Binder design against an Activator of Hsp90 ATPase homologue 1/2-like C-terminal domain-containing protein

The target is an Activator of Hsp90 ATPase homologue 1/2-like C-terminal domain-containing protein from Chloroflexota. Residues are numbered sequentially along each chain.

Target sequence: MSSVAVERSIWIAAPRERVWRAITEADQIMRWWGGDHWEISALEVGGQIKFGDPNDLMIARIAALEPPRRFVIEWPPQEQYHSIAMFTSYVLEEENGGTRLTVTETGFESLPDDIRQQRVEQTARGYAQVLESLKAYLERA

Starting binder, a nanobody: QVQLQESGGGLVQAGGSLRLSCAVSGIIVSLEDMYWYRQAPGKQRELVAIILSDGSTIYADSAKGRFTISRDNTKNTVYLQMDNLKPEDTAVYYCNAYWLHLHYWGQGTQVTVSS

Co-folded model of the target and the binder:
Amino acid sequence: MSSVAVERSIWIAAPRERVWRAITEADQIMRWWGGDHWEISALEVGGQIKFGDPNDLMIARIAALEPPRRFVIEWPPQEQYHSIAMFTSYVLEEENGGTRLTVTETGFESLPDDIRQQRVEQTARGYAQVLESLKAYLERA
Amino acid sequence: QVQLQESGGGLVQAGGSLRLSCAVSGIIVSLEDMYWYRQAPGKQRELVAIILSDGSTIYADSAKGRFTISRDNTKNTVYLQMDNLKPEDTAVYYCNAYWLHLHYWGQGTQVTVSS
């Protein structure tokens, strides 16, 4: 099985810099993604993103950062992904007076064959839904 | 936004039964893995049961043979049927979904089993 990725894109009627802040500032992430806690103490490559249960935070890492265009997260190994690190890439492009945001998640090729398609489909539906939430958050003011 | 709301807890005598419900919005329960956990006072939260998207189920040893996890896809609801309850089952019971790298929890429902 070759490399497998989930890719979703959405157009948002907001300046790229405003979309950038929404995906990189912890207080904003909570508004559109949800969850009980997000914390980003240093927005830099290798920086930690702490999230989840305030009493047992998980830690993702910033794998790449090219403001205001590209942001990549390395998620911590999790049982649901057989402890394989997954990566999510956000790419922002100016388009038609707004922003085209493309999200890509990778890492699925190392999953067992019988669950890979299920995880891909679940993730694709998840990002489609979360991107609509982000669009609504940013366009509602 | 994913939201989970448990109900059906209460006080029951040992040997009795309860059925817990978890109403879910923001995700489709038949397409995701759904969980029940419980937490007794002073103890760590522990897994009770899992229903996988393909319908298969997994139980903790303490629940096997007594508890049944199920779902109703038309109501987007997950259930935990608890039979032959024991005082050791006294805990707050939580519904949980793992979706897009986060665990989502309900507020919990108290189950108290008197001897």

No laboratory measurements stand behind this text: the structures and the effects on binding are all computational predictions.

1. The first variant carries three mutations, S56R, I58K and H103N, and it is favored by the calculation over the starting binder, which serves as the first reference. S56 and I58 sit in the second binding loop (CDR2) and have no lasting contact with the target. R56 forms a salt bridge with the target's D114 and a hydrogen bond to its backbone, and K58 forms a salt bridge with the same D114. In the third loop (CDR3), H103 only grazes the target's Q80, while N103 hydrogen-bonds to the target's Q78 and Q80 and rests against its M58. Elsewhere, the binder's D33 gains hydrogen bonds to Q118 and Q122, and L31 loses its contacts with Q122 and R125. A likely reason is the new positive charge facing D114, though the three mutations are not separated. All three are carried forward in the new reference.

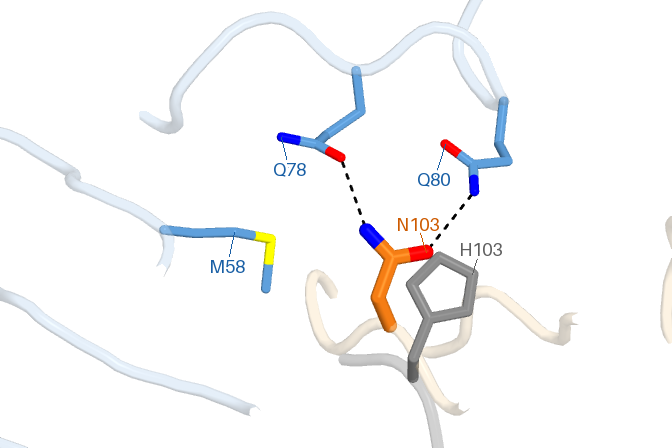
Close-up of H103N with the target's M58, Q78 and Q80; the old side chain is gray, the new one orange and the target's residues blue. Here and below, any dashes link polar atoms that lie close in one sampled model; some don't hold up in repeat predictions, and the text doesn't count them.

2. The next variant has a single mutation, L52Y in CDR2, and the calculation neither favors nor disfavors it. L52 lies at the edge of the interface, lightly touching the target's I115, Q118 and R119. Y52 settles more firmly against I115, but the salt bridge between the binder's K58 and the target's D114 disappears. The gain and the loss may offset each other. The reference keeps L52.

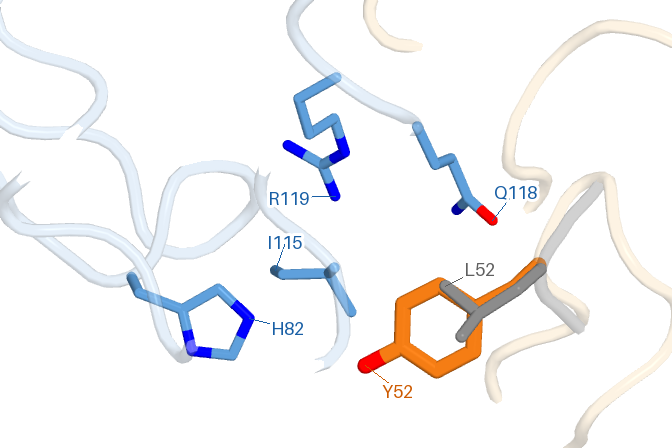
Close-up of L52Y with the target's H82, I115, Q118 and R119.

3. D33Q, R56Y and Y98Q are tested together, and this variant is strongly disfavored by the calculation. In the reference, D33 in the first loop (CDR1) forms a salt bridge with the target's R119 and hydrogen bonds to Q118 and Q122. Q33 instead reaches Q80 and Y81. Y56 has no lasting contact, so the link to D114 is gone. At position 98 in CDR3, Y98 lies against Q78, Q80 and Y81, whereas Q98 keeps only a hydrogen bond to Y81. The whole binder is also modelled in a different position. Two charged side chains are replaced by uncharged ones, which probably weakens the hold on R119 and D114, but the share of each mutation is unknown. None is kept.

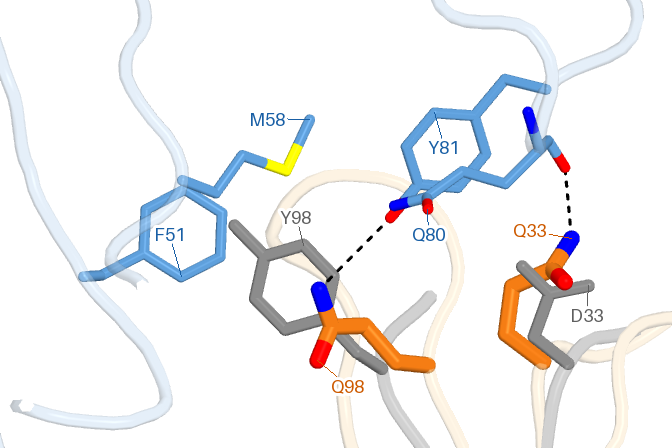
Close-up of D33Q and Y98Q with the target's F51, M58, Q80 and Y81, the old binder laid onto the new pose.

4. W99V, a single mutation in CDR3, is favored by the calculation. This is a surprise from the contacts alone. W99 lies against the target's G126, Q129 and V130, and V99 has no lasting contact with the target at all. A large aromatic side chain gives way to a small apolar one, and the listed contacts do not explain why that should help. Since nothing else changes, the predicted gain does belong to this mutation. V99 joins R56, K58 and N103 in the new reference.

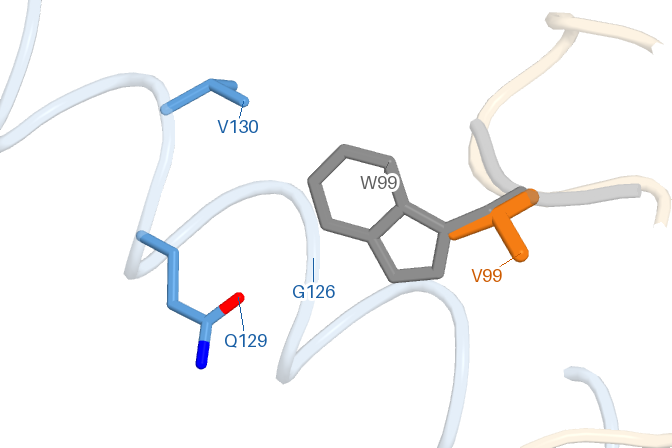
Close-up of W99V with the target's G126, Q129 and V130.

5. Three CDR3 mutations come next, N96Q, Y98W and L102Q, and the calculation strongly disfavors the combination. N96 hydrogen-bonds to the target's Q80, a bond that the longer Q96 does not keep. W98 stays against Q78, Q80 and Y81 and adds a hydrogen bond to Q78. L102 sits among the target's W33, G35 and F51; Q102 gives up that packing for a hydrogen bond to the backbone of G52. Contacts made by the binder's Y35, Y37 and L100 are lost as well. Placing a polar side chain where an apolar one met aromatic residues is a plausible cause, but the three mutations are not tested apart. The reference is unchanged.

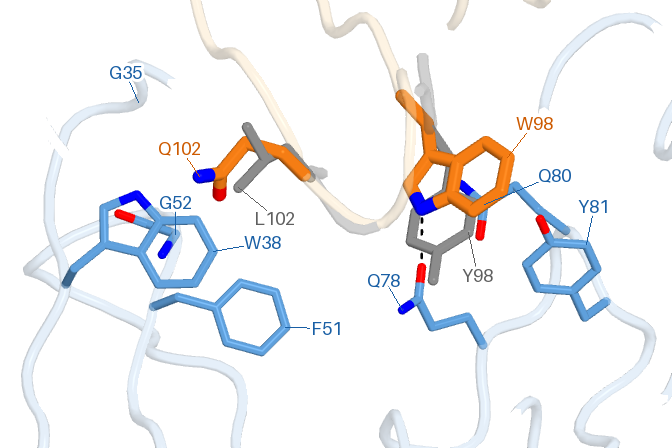
Close-up of Y98W and L102Q with the target's G35, W38, F51, G52, Q78, Q80 and Y81.

6. L31D, L52N and L100E replace three leucines, one in each binding loop, and the resulting variant is strongly disfavored by the calculation. In the reference, L100 is surrounded by the target's W33, T123, G126, Y127 and V130, L31 makes a backbone hydrogen bond to R125, and L52 touches the target lightly. For the variant, the model does not settle on a reliable placement, so its new contacts cannot be read. A negative charge at position 100, among largely apolar neighbors, is a reasonable suspect, though not an isolated one. All three leucines stay.

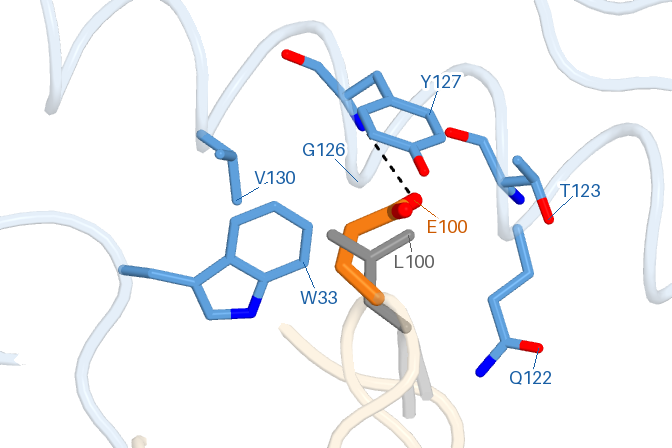
Close-up of L100E with the target's W33, Q122, T123, G126, Y127 and V130.

7. With D33S and R56F together, the variant is disfavored by the calculation. S33 keeps a hydrogen bond to the target's Q122 but loses the one to Q118 and the salt bridge with R119. F56 still lies against D114, yet it can offer neither the salt bridge nor the hydrogen bond that R56 makes there. The binder's L52 gains packing on I115 and Q118, which does not make up the difference. Losing two charge pairs is the likely reason, with the balance between them unknown. D33 and R56 remain in the reference.

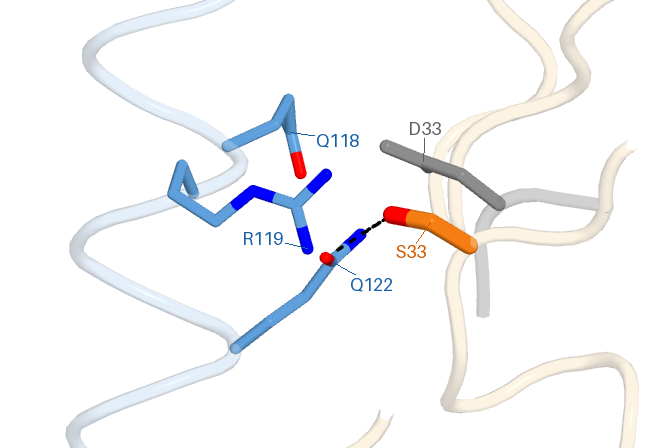
Close-up of D33S with the target's Q118, R119 and Q122.

8. R56S, V99W and N103S form the next variant, which the calculation strongly disfavors. W99 regains its packing on the target's G126, Q129 and V130. S56 loses all lasting contact with D114, and S103 loses the hydrogen bonds to Q78 and Q80 as well as the packing on the target's M58. The binder's Y35 and Y37 also drop hydrogen bonds to the target. The shorter serines probably cannot replace what R56 and N103 provide, but the return of W99 may contribute too. The reference stands.

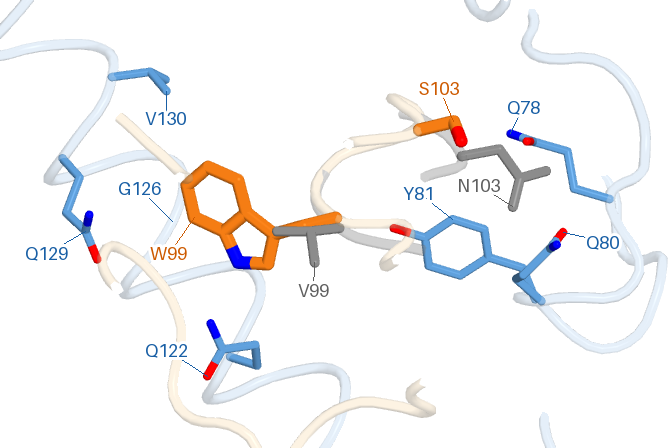
Close-up of V99W and N103S with the target's Q78, Q80, Y81, Q122, G126, Q129 and V130.

9. S53R, Y98F and N103D are combined, and the outcome is strongly disfavored by the calculation. S53 in CDR2 hydrogen-bonds to the target's Q118 and Q122; R53 merely brushes Q129. F98 retains only light contact, with Q78, Q122 and T123. D103 exchanges its neighbors for a salt bridge with R119. The modelled binder shifts on the target, and hydrogen bonds from the binder's Y35 and Y37 are lost. One new charge pair apparently does not repay so many lost contacts, and the cause cannot be pinned to a single mutation. Nothing is carried forward.

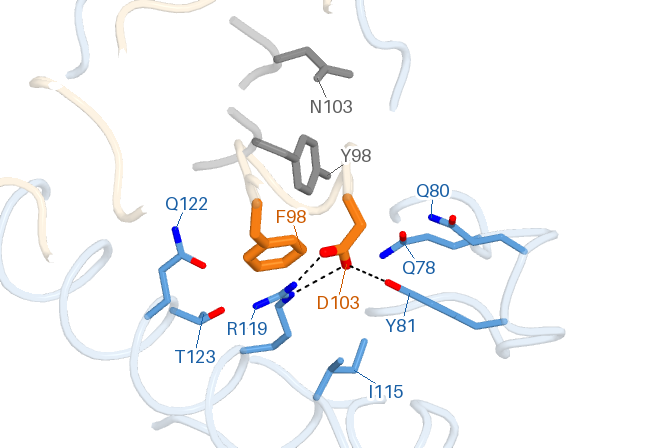
Close-up of Y98F and N103D with the target's Q78, Q80, Y81, I115, R119, Q122 and T123.

10. The variant with L52R, L100I and H101M is strongly disfavored by the calculation, and its modelled position on the target is different. R52 finds salt bridges with the target's D56 and E79. I100 rests against G126 and Y127 but no longer against W33, T123 or V130. H101 in CDR3 hydrogen-bonds to the target's W75 and E105; M101 packs among W33, W38, F51 and W75 instead. Methionine's apolar side chain is unlikely to replace histidine's hydrogen bonds, though the three effects remain entangled. The reference does not change.

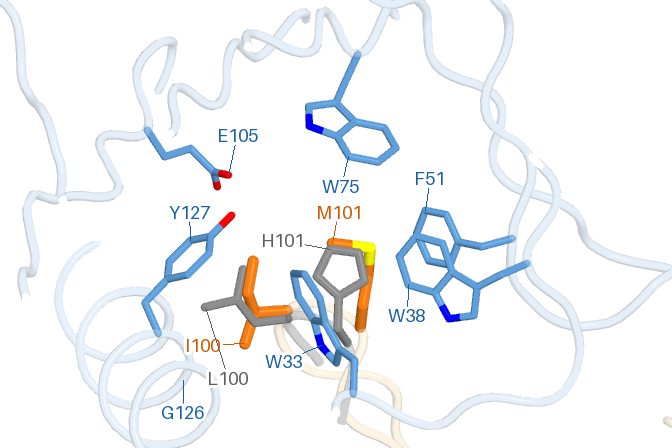
Close-up of L100I and H101M with the target's W33, W38, F51, W75, E105, G126 and Y127, the old binder laid onto the new pose.

11. V29I and Y98L are introduced together, and the pair is favored by the calculation. Position 29 in CDR1 has no lasting contact with the target before or after. L98 lies against Q78, Q80 and Y81, just as Y98 does. What changes is nearby: the backbone of the binder's L100 gains a hydrogen bond to the target's Y81, and that of H101 gains bonds to Q78 and Y81, while Y35 loses one to R119. These extra bonds may account for the gain, but the mutations are not separated. I29 and L98 enter the new reference.

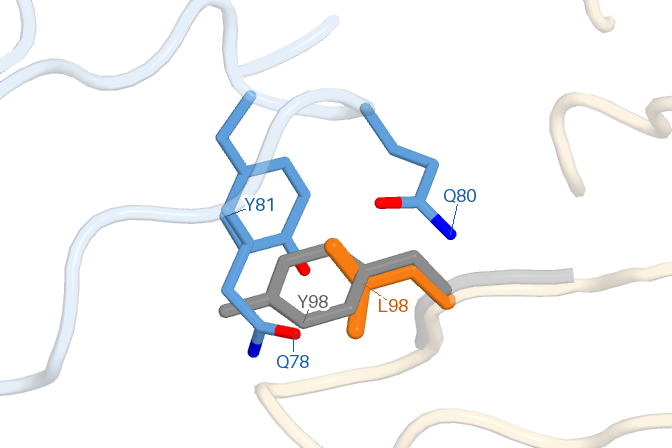
Close-up of Y98L with the target's Q78, Q80 and Y81.

12. H101K, tested alone, is disfavored by the calculation. H101 is among the busiest side chains in the interface, hydrogen-bonding to the target's W75 and E105 and lying against W75, Y81, M86 and E105. K101 forms a salt bridge with E105 and packs on W33 and W75, but gives up Y81 and M86. Its backbone bonds to Q78 and Y81 go too. Charge pairing with E105 seems not to compensate for histidine's wider set of contacts. H101 stays.

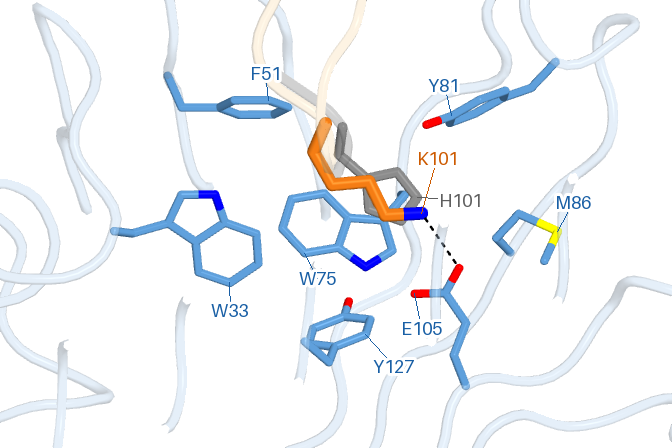
Close-up of H101K with the target's W33, F51, W75, Y81, M86, E105 and Y127.

13. N103Y is another single mutation, and the calculation strongly disfavors it. N103 hydrogen-bonds to the target's Q78 and Q80. Y103 leaves both and lies against G35, the binder shifts, and contacts from the binder's Y35 and Y37 to Q80 and E79 are lost. The large aromatic side chain is probably too bulky for the place that asparagine occupies. The reference retains N103.

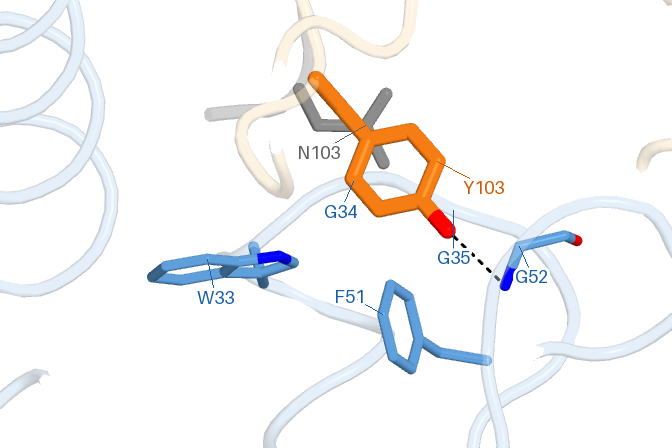
Close-up of N103Y with the target's W33, G34, G35, F51 and G52, the old binder laid onto the new pose.

14. D54I and L100I make up a variant that is disfavored by the calculation. Both D54 and I54, in CDR2, rest against the target's Q118. I100 keeps most of leucine's neighbors and adds a backbone hydrogen bond to W33, but it loses V130. Isoleucine has leucine's size with a different shape, which may fit this apolar site less well; the role of D54I is unresolved. Neither mutation is kept.

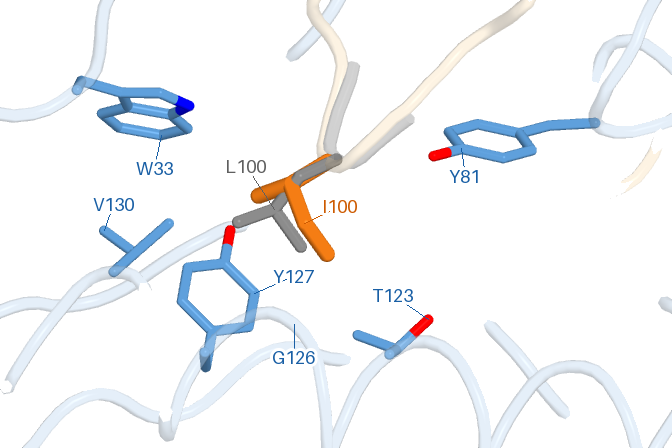
Close-up of L100I with the target's W33, Y81, T123, G126, Y127 and V130.

15. D54Y comes with L98Y, which restores the starting residue at position 98, and the calculation disfavors the pair. Y54 still lies against Q118 and adds a hydrogen bond to the target's E121. Y98 touches the same three residues as L98. However, hydrogen bonds from the binder's Y35 to Q80, R56 to D114 and L100 to Y81 vanish, which may outweigh the new one. The reference keeps D54 and L98.

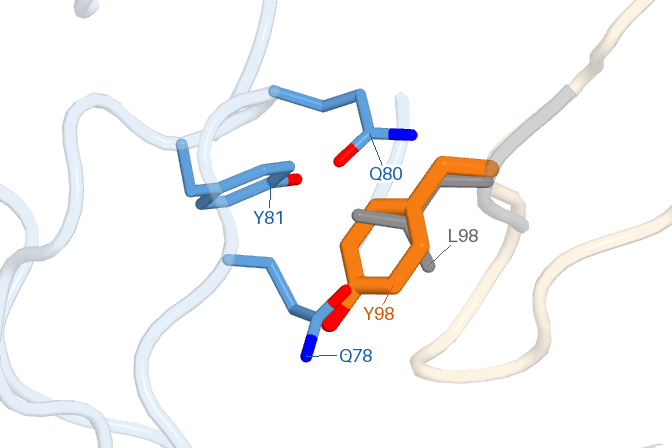
Close-up of L98Y with the target's Q78, Q80 and Y81.

16. Y35F, alone in CDR1, is neither favored nor disfavored by the calculation. Y35 hydrogen-bonds to the backbone of the target's Q80 and packs on it. F35 lacks the hydroxyl group, so only the packing survives, while the backbone of the binder's L31 gains a hydrogen bond to Q122. That exchange may explain the level result. Y35 remains in the reference.

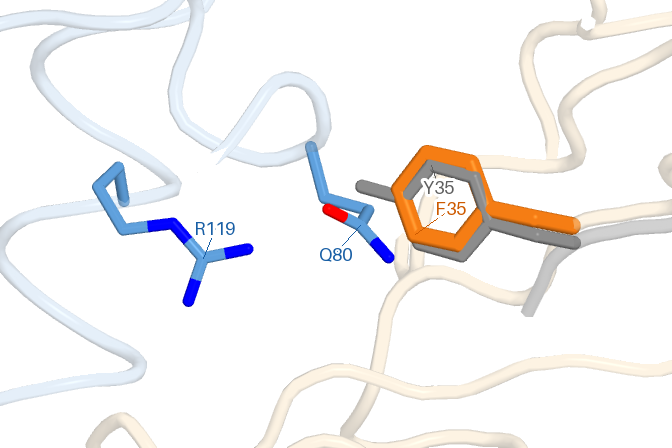
Close-up of Y35F with the target's Q80 and R119.

17. L52G, again a single mutation, is disfavored by the calculation. L52 touches the target's I115 and Q118 lightly, and G52, which has no side chain, barely reaches Q118. The salt bridge between the binder's R56 and the target's D114 is lost as well. Even a light apolar contact seems worth having here. L52 is kept.

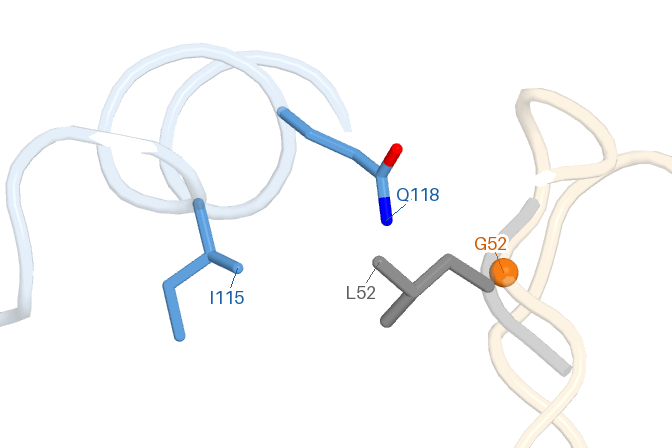
Close-up of L52G with the target's I115 and Q118.

The overall best design is therefore the reference set by variant 11, which differs from the start by V29I, S56R, I58K, Y98L, W99V and H103N, and which is strongly favored over it by the calculation.

Final binder: QVQLQESGGGLVQAGGSLRLSCAVSGIIISLEDMYWYRQAPGKQRELVAIILSDGRTKYADSAKGRFTISRDNTKNTVYLQMDNLKPEDTAVYYCNALVLHLNYWGQGTQVTVSS

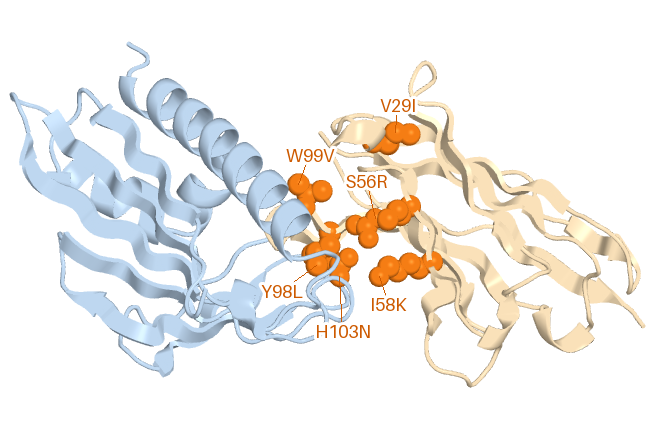
The whole final complex, with the target pale blue, the binder pale orange and the side chains that differ from the start shown as orange spheres.

What this target wants from a binder, as far as the predictions favor anything, is an apolar core in CDR3 with polar and charged contacts around it. L100 and L102 supply the core, against the target's W33, F51 and neighboring residues. Every replacement tried there, whether polar, charged or merely reshaped, belongs to a disfavored variant, though always alongside other mutations. Beside them, H101 is best left as histidine: lysine alone is disfavored, even with a salt bridge to E105.

Around the core, the predictions favor a negative charge at D33, facing R119, and a positive one at R56, facing D114. Variants that remove either are disfavored, but never through that change alone. K58 also pairs with D114, yet its own value is untested. Position 103 suits a small polar side chain such as asparagine, which reaches Q78 and Q80; tyrosine there is strongly disfavored on its own.

Some positions are more tolerant. At 52, leucine and tyrosine come out level, while glycine is disfavored. At 35, tyrosine and phenylalanine are equivalent. Leucine is the best choice seen at 98, with the caveat that it arrived with V29I. At 99, valine is favored over tryptophan in a clean comparison, a reminder that more contact does not always mean a better prediction.

What to avoid, then, is polar or charged side chains in the apolar core, bulk at 103, and the loss of the charges facing R119 and D114. New salt bridges are no guarantee either: several disfavored variants gain one while losing established contacts.